The target is a bacterial dinitrogenase iron-molybdenum cofactor biosynthesis domain-containing protein.

Target sequence: MPMRVAIPDWDGHVSPVLDNANRCLLIEIEDGSVIGRETVVLAEGSPSSRALQLVKLRVDVLICCTITHALEAAIASHGVRVIRHICGSVKEVIDAFTVGGMIPQGFIMPGCLRRHREWEPPPE

Starting binder: DPYDDNTAELDIQGEDVNSEEVRRYMEHIRRFFGDNVTVVVERVTRPGEPGPVWAVEIRDKNGKVLLAIITATEEDAEVVKELLQ

In silico complex, binder last:
């Protein structure tokens, strides 16, 4: 089954705030290759309404820059993996994620990486 | 936490606000929000931190904070504010 990845896209860059984004690029990835792409419009609405729009699109992974906690919680409650603190060129982010399943540090500022690691519980 | 669940935060403490990377990032944010916002610097206190930090707040017409950009110093916050205007 291909992985479906959504990235809010503004002028070729990851949108600064998902809550205010009205466009997403929807990518299908299979075996390290992009096999489909589509630009979709996200209608304005509550966190739950916007989360359901992503669920209807069968999104597996959302890659975004900033996102409110309310919207992130709503999206994650439907089993969508949220990868946040990603900035930069949408094309470059997609290329990196498609090949490696990870996003290089150049798309995450050092301060954001340290704060991210310190706030997550360690695996046990 | 100084901001509620409906406020997005971008923490750039530890970044060089005069770097080309930060300048391009702020330019992108400025273009994303356009002219329908105001930019305000606020001093904020964070739980578990030894002292205050500074927030560059991007606010909508009703005063709602759409994005809070956290910096370590007032000087950094003023640089960021200038880049967003």
């Amino acid at each position: 089954m291909p992985m479906r990845v959504a990235i809010p896209d503004w002028d070729g860059h990851v949108s600064p705030v998902l809550d205010n984004a009205n466009r997403c690029l929807l990518i299908e990835i299979e075996d390290g290759s992009v096999i489909g792409r589509e630009t979709v419009v996200l209608a304005e609405g509550s966190p739950s309404s916007r989360a359901l729009q992503l669920v209807k699109l069968r999104v597996d992974v959302l890659i975004c820059c900033t996102i409110t906690h309310a919207l992130e919680a709503a999206i994650a409650s439907h089993g969508v993996r949220v990868i946040r603190h990603i900035c930069g060129s949408v094309k470059e982010v997609i290329d990196a994620f498609t090949v490696g399943g990870m996003i290089p540090q150049g798309f995450i500022m050092p301060g954001c990486l340290r704060r991210h690691r310190e706030w997550e519980p360690p695996p046990e | 936490d100084p901001y509620d669940d409906n406020t997005a935060e971008l923490d750039i403490q530890g970044e060089d606000v005069n770097s080309e990377e930060v300048r391009r990032y702020m330019e992108h944010i400025r273009r994303f929000f356009g002219d329908n916002v105001t930019v305000v610097v606020e001093r904020v206190t964070r739980p578990g931190e030894p002292g205050p930090v500074w927030a560059v707040e991007i606010r909508d017409k009703n005063g709602k904070v759409l994005l809070a950009i956290i910096t370590a110093t007032e000087e950094d916050a003023e640089v960021v504010k200038e880049l967003l205007q």

All structures and binding effects described here were computed, and none was measured in a laboratory.

## Variant 1: E15->S/Y25->L/L67->Q

In the computational screen, E15->S/Y25->L/L67->Q was predicted to weaken binding relative to the starting design. On the binder, loop residue E15 had rested against target P110, helix residue Y25 against C87 and M109, and strand residue L67 against V17 and T66. The variant could not be placed reliably on the target. Trimming two side chains and making a third polar may have removed too much packing, but no single mutation could be blamed.

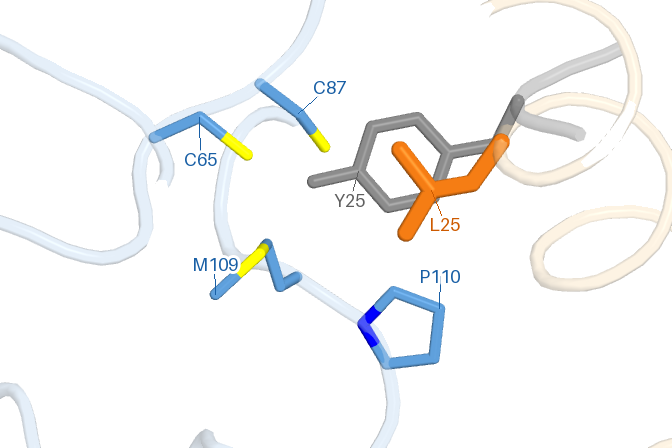
Y25->L, with the old side chain gray, the new one orange, and target C65, C87, M109 and P110 blue. Only one of the repeated predictions is pictured each time, with dashes for its possible hydrogen bonds; the discussion ignores those that don't recur across predictions.

## Variant 2: D5->S

Against the target, D5->S was predicted to perform worse than the starting design, still the current lead. This binder loop position kept its backbone hydrogen bonds to target H69 and A70, at the start of a helix. Aspartate had also leaned on both residues, whereas the shorter serine reached only A70. Losing the H69 packing was a plausible cause.

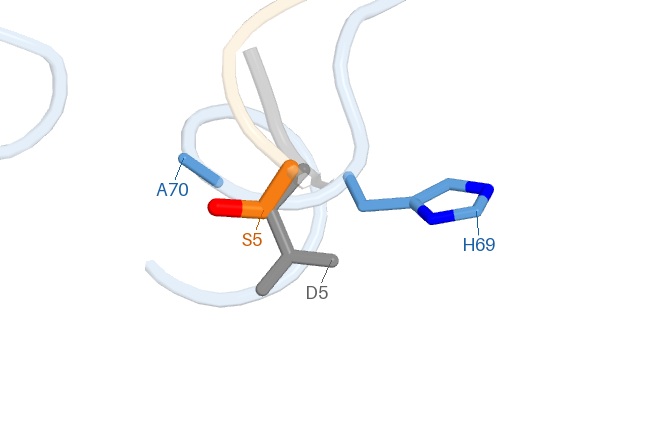
D5->S beside target H69 and A70.

## Variant 3: E15->I

So, E15->I versus the current lead: predicted binding was about the same. Isoleucine lay against target P110 as glutamate had, suggesting that this contact needed only some hydrocarbon surface. Elsewhere, binder D11 lost its salt bridge to target R115, and binder H28 came off P16, with no clear net cost. The mutation was not kept.

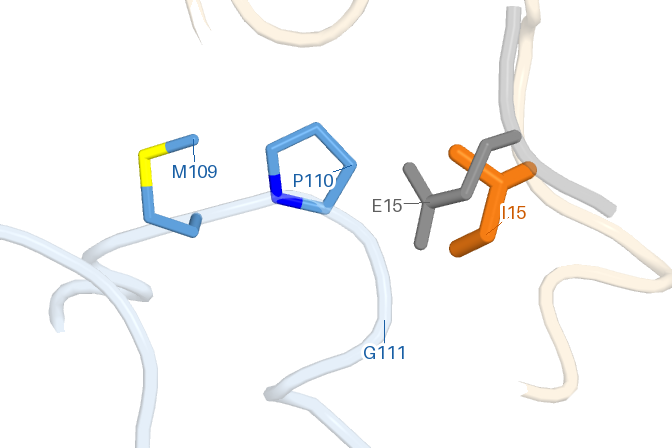
E15->I near target M109, P110 and G111.

## Variant 4: L67->V

The L67->V variant probably bound worse than the current lead, according to the model. Leucine had reached from the binder's fourth strand to target V17 and T66, and with valine no trustworthy complex emerged. Valine is also hydrophobic but is shorter and branches next to the backbone, so reach and shape likely mattered here.

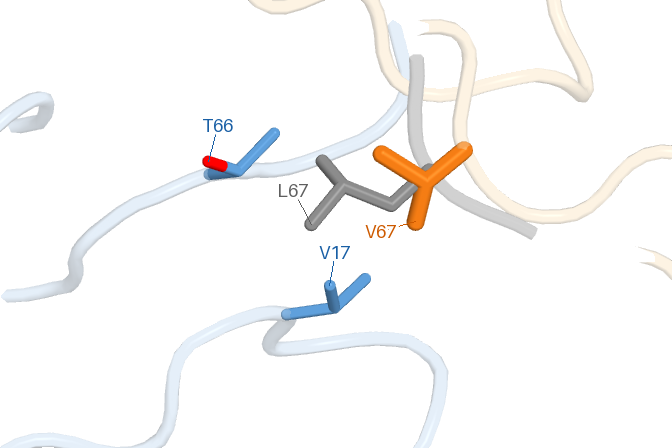
L67->V with target V17 and T66.

## Variant 5: F32->L

F32->L made predicted binding much stronger. Phenylalanine, on the binder's first helix, had covered target W10, S15, P16 and N20. Leucine touched only N20, and the binder settled into a different position. Binder E9 and G14 gained backbone hydrogen bonds to target T66 and R114, and binder E15 bonded to the backbone of C112. Meanwhile, binder D11 lost its R115 salt bridge, and binder Y25 left C87 and M109.

The gain seemed to come from the new arrangement as a whole, since leucine itself did little at the interface. This variant became the current lead.

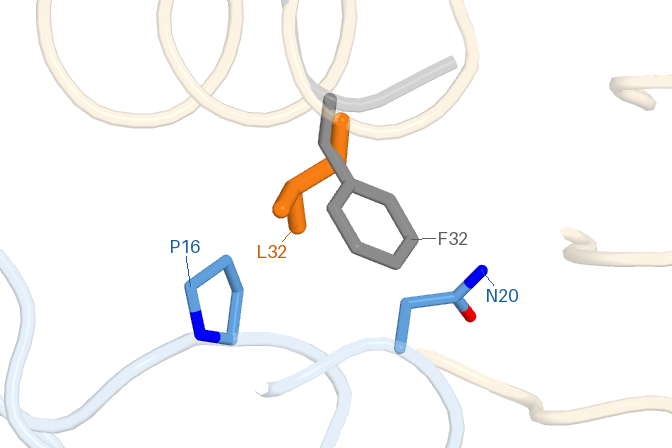
F32->L near target P16 and N20, with the old binder laid onto the new pose.

## Variant 6: H28->F

With H28->F, the binder likely ranked below the current lead in predicted binding. This helix histidine had hydrogen-bonded to target W10 while lying against W10 and P16. Phenylalanine kept the packing and added H13, but could not make that bond. Binder R24 and Y25 also came off W10, while R31 moved onto it and Y25 found V14 and C87. Alongside binder L32, the extra ring contact apparently did not repay the losses.

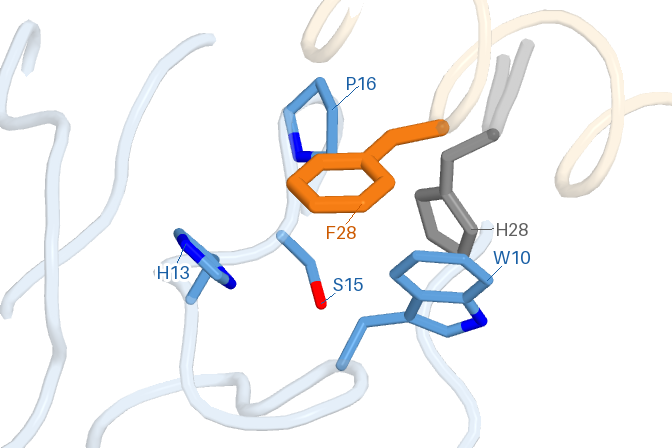
H28->F among target W10, H13, S15 and P16.

## Variant 7: R31->Q

In the screen, R31->Q was predicted to leave binding essentially unchanged. The binder's helix arginine had no lasting contact in the current lead, so removing its charge probably cost little. Glutamine only grazed target W10, and binder F33 picked up V17. The lead stayed as it was.

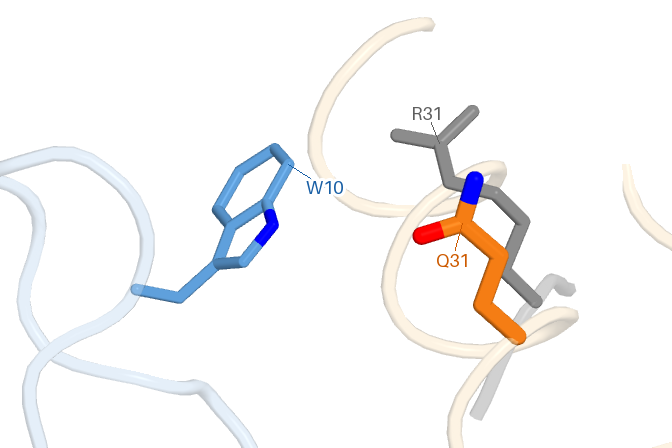
R31->Q beside target W10.

## Variant 8: N6->S

Against the target, N6->S performed on par with the current lead in the predictions. Asparagine in this binder loop had only brushed target T68 and A70, and serine brushed T68. Exchanging small polar residues at the rim apparently disturbed little, and N6 was retained.

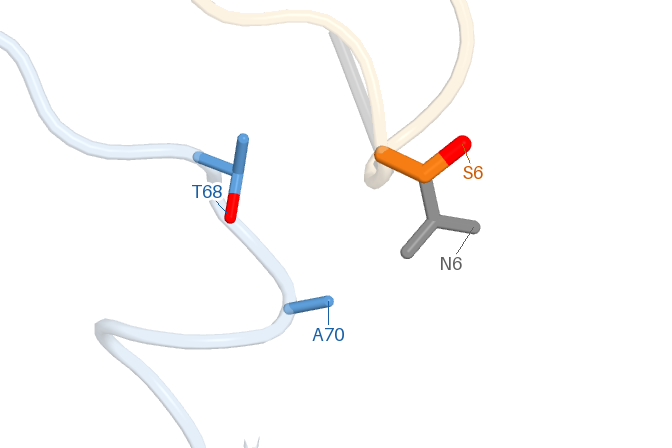
N6->S near target T68 and A70.

## Variant 9: Y25->R

So, Y25->R versus the current lead: the two were expected to bind about equally. The binder's tyrosine had contacted target W10, P16 and L113 and hydrogen-bonded to the G88 backbone. Arginine kept only P16. Nearby contacts were reshuffled too: binder D11 and Q13 engaged target G111, binder E15 traded G111 for P110, and binder G14 lost its bond to R114. The new contacts may have offset the losses, and the mutation was not adopted.

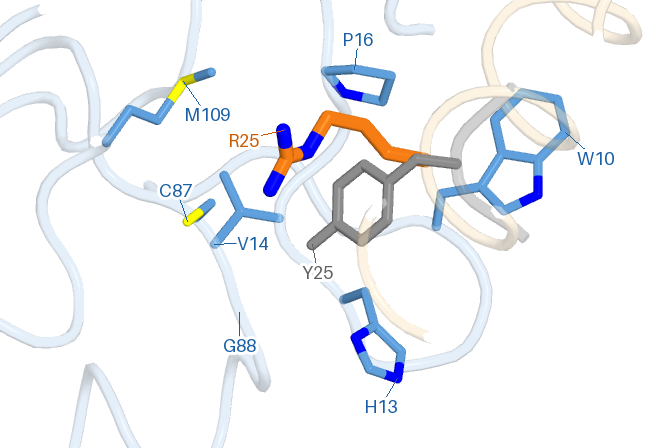
Y25->R with target W10, P16, C87, G88 and M109 among the surrounding residues.

## Variant 10: N6->L

The model suggested that N6->L probably bound far worse than the current lead. Where asparagine had skimmed target T68 and A70, leucine settled against P47, and the binder moved. Binder E9 lost its backbone bond to T66, and binder E15 lost its hold on L113. New contacts from binder D11 to R115 and from binder Y25 to C87 and M109 did not compensate. Since serine had been tolerated, the larger hydrophobic side chain may have drawn the binder into a poorer fit.

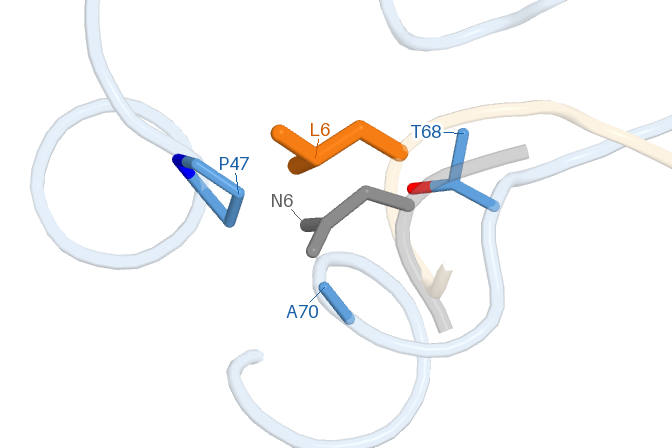
N6->L with target P47, T68 and A70.

## Variant 11: D11->S/L32->Y/L67->E

D11->S/L32->Y/L67->E made predicted binding weaker. Binder strand residue D11 had only grazed target M109 and P110, and serine made no persistent contact. Tyrosine at 32 met target W10 and P16 instead of N20, while glutamate at 67 met T66 instead of V17. The binder was repositioned and lost its backbone bonds to T66 and R114. Replacing a hydrophobic partner of V17 with a charge looked unfavorable, though that effect was not isolated.

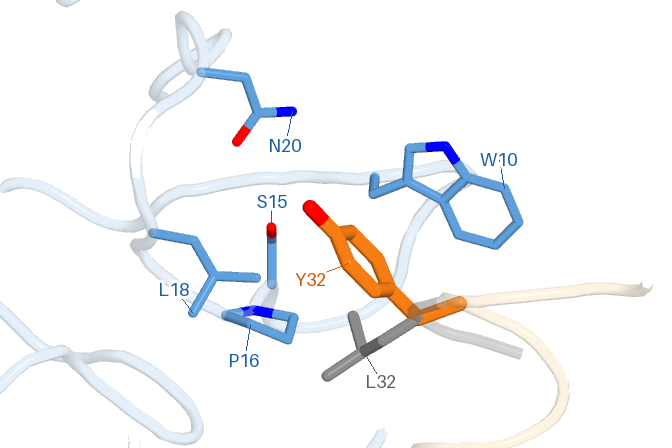
L32->Y near target W10, S15, P16 and N20, with the old binder laid onto the new pose.

## Variant 12: L10->W

With L10->W, the binder likely ranked far below the current lead in modelled binding. Leucine on the binder's first strand had nestled against target T66 and M109. Tryptophan kept both and added packing and a hydrogen bond to P110's backbone. However, the binder shifted, breaking the bonds from its E9, G14 and E15 to target T66, R114 and C112. The large ring probably could not fit without displacing its neighbors, so a richer local contact came with a poorer overall interface.

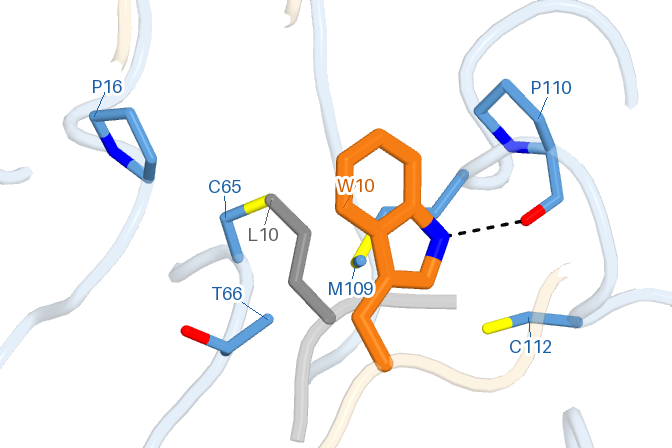
L10->W among target P16, T66, M109, P110 and C112.

## Variant 13: D5->N

In the screen, D5->N was predicted to leave binding about where it was. Asparagine preserved the backbone bonds to target H69 and A70 and still rested on H69, though no longer on A70. Together with the serine result, this suggested that reaching H69 mattered more than carrying a negative charge. The lead kept D5.

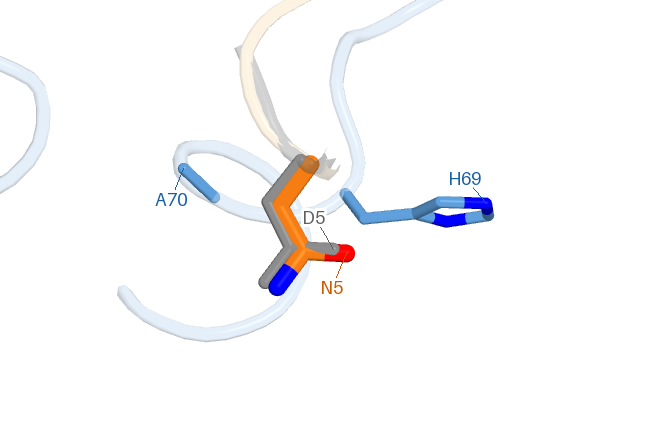
D5->N beside target H69 and A70.

## Variant 14: E9->A/L10->M/L67->K

Against the target, E9->A/L10->M/L67->K was predicted to perform far worse than the current lead. These binder strand positions had supplied a backbone bond to target T66 (E9), packing with T66 and M109 (L10), and packing with V17 (L67). No dependable binding arrangement was found for the variant. Alanine could in principle keep a backbone bond, which made a charged lysine beside V17 a more natural suspect, but the three effects could not be separated.

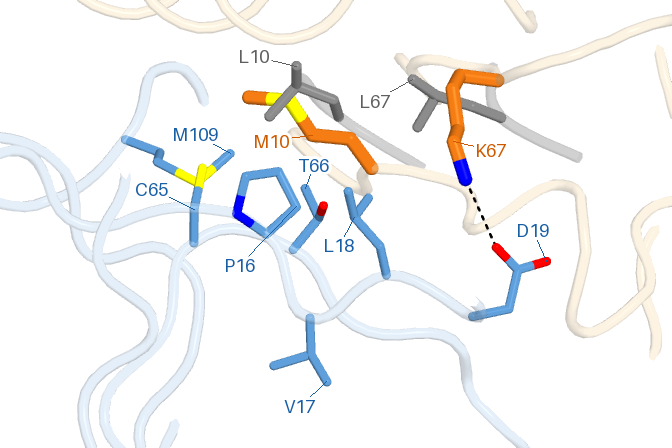
L10->M/L67->K with target P16, V17, T66 and M109 among the nearby residues.

## Variant 15: G14->L/V22->K/H28->V

So, G14->L/V22->K/H28->V versus the current lead: the variant was expected to bind much more weakly. Binder loop residue G14 had made a backbone bond to target R114. On the binder's helix, V22 had lightly touched L113, and H28 had engaged W10 and P16. The variant's placement was too uncertain to read new contacts. Restricting a flexible glycine, adding a charge or removing the histidine ring could each have contributed.

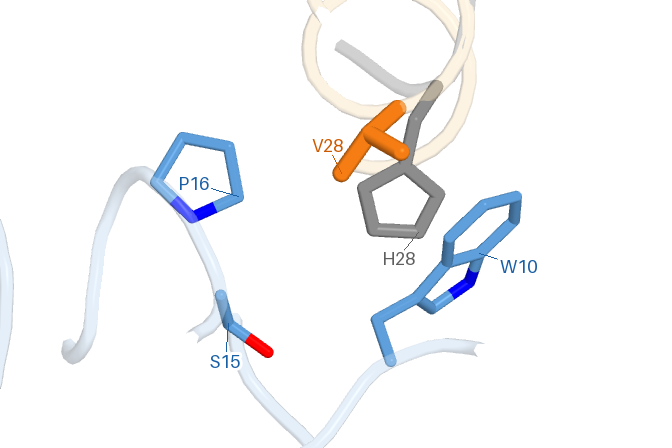
H28->V near target W10, S15 and P16.

## Variant 16: E15->K/Y25->K/I29->K

By the calculations, E15->K/Y25->K/I29->K probably bound far worse than the current lead. Binder E15 had hydrogen-bonded to the target backbone from G111 to R114, while binder Y25 and I29 flanked target P16. The variant yielded no convincing complex. Lysine cannot accept hydrogen bonds as glutamate does, and it suits a nonpolar patch poorly. Still, arginine had been tolerated at 25, so positive charge there was not a sufficient explanation.

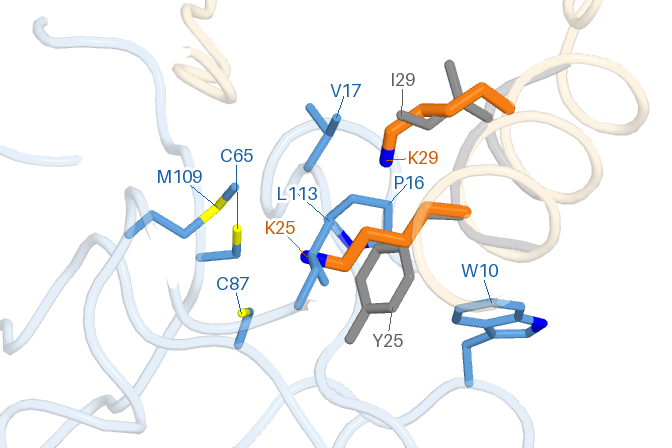
Y25->K/I29->K near target W10, P16, M109 and L113, with the variant laid onto the earlier design's pose.

## Variant 17: D1->G/H28->F/L32->F

D1->G/H28->F/L32->F made predicted binding stronger. Binder position 1 had no stable target contact before or after. F28 gave up the histidine's hydrogen bond but lay against target W10, H13, P16 and W119. The restored F32 spread from N20 onto W10, S15 and P16. The binder moved again, giving up its backbone bonds to T66 and R114, while its E15, R31 and F33 gained packing with target P110, W10 and V17, respectively.

H28->F had lowered predicted binding beside L32, so the two phenylalanines may have worked as a pair around W10 and P16. No variant separated that from an effect of D1->G. All three mutations were carried into the new lead.

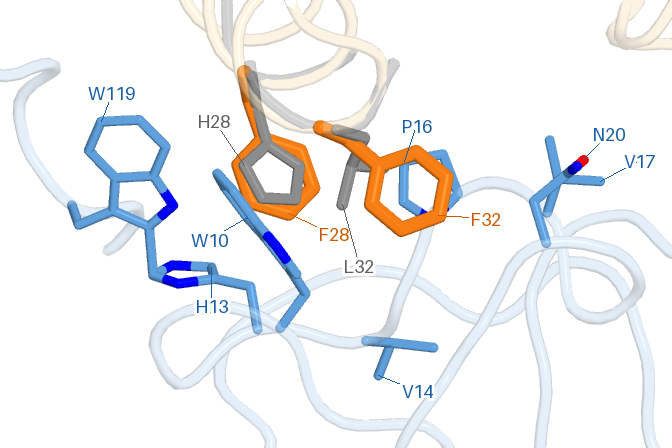
H28->F/L32->F around target W10, H13, P16, N20 and W119, with the old binder laid onto the new pose.

## Variant 18: R24->N

With R24->N, the binder likely ranked alongside the current lead in predicted binding. The helix arginine had only glancing contact with target H116, E118 and E120, and asparagine just reached H116. Despite the nearby glutamates, the positive charge seemed to contribute little. The mutation was not kept.

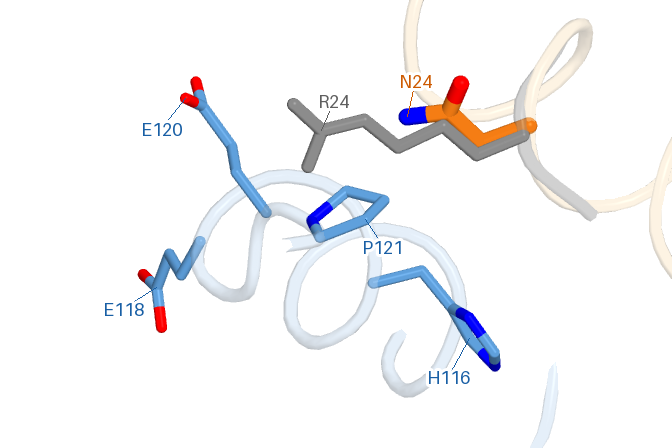
R24->N near target H116, E118, E120 and P121.

## Variant 19: I70->F

In the screen, I70->F was predicted to strengthen binding. Neither residue at this position on the binder's fourth strand made sustained contact with the target, and the only noted change was that binder L67 stopped touching target T66. The contacts did not explain the gain, although the larger ring may have adjusted the binder's own packing. The mutation was kept.

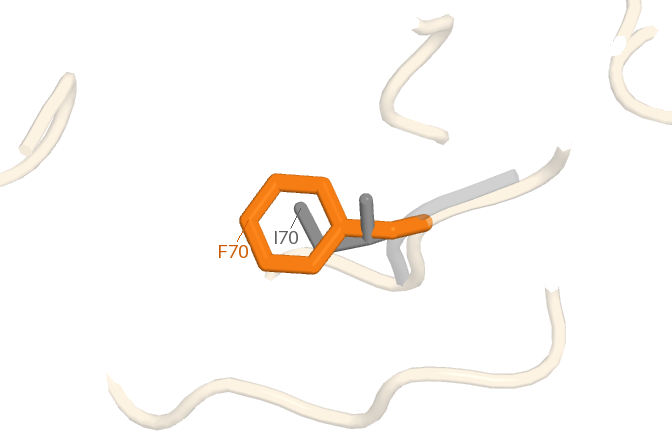
I70->F, with no target residue close enough to be drawn.

## The resulting design

Variant 19 was the best design overall, with a confidently modelled interface and far better predicted binding than the start. It differed from the starting binder by D1->G/H28->F/I70->F, position 32 having returned to phenylalanine.

Final binder: GPYDDNTAELDIQGEDVNSEEVRRYMEFIRRFFGDNVTVVVERVTRPGEPGPVWAVEIRDKNGKVLLAIFTATEEDAEVVKELLQ

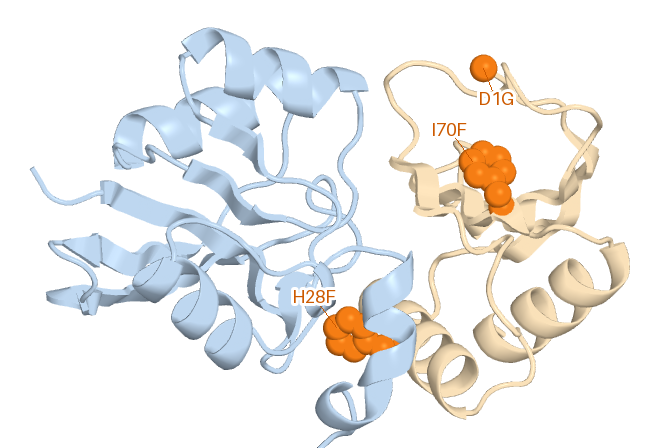
The whole final complex, with the target pale blue, the binder pale orange, and side chains that differ from the start as orange spheres.

## What this target wants

The predictions favored a hydrophobic helix face over the target patch around W10, P16, V17 and N20. Binder F28, I29, F32 and F33 supplied it, with R31 lying against W10 and forming a salt bridge to target D11. Positions 28 and 32 were best chosen together: histidine outperformed phenylalanine at 28 beside L32, but the best design had phenylalanine at both.

On the strands, the predictions favored leucine at binder 10, against target T66 and M109, and at binder 67, against V17. Tryptophan at 10 and valine at 67 were each harmful alone, and every combination that put a polar or charged residue at 67 also lost. Phenylalanine was preferred at binder 70, for reasons that remained unclear.

At one edge, binder 5 bonded through its backbone to target H69 and A70 and did better as aspartate or asparagine than as serine. Binder 6 favored a small polar residue over leucine. At the other edge, binder E15, E21 and Y25 shared the target stretch from M109 to W119, with E15 forming a salt bridge to R114. Positions 15, 24, 25 and 31 each tolerated a substitution in the lead of the time.

Overall, the predictions argued against clustering lysines on the binding face, and against adding bulk that gains a local contact at the expense of the wider fit.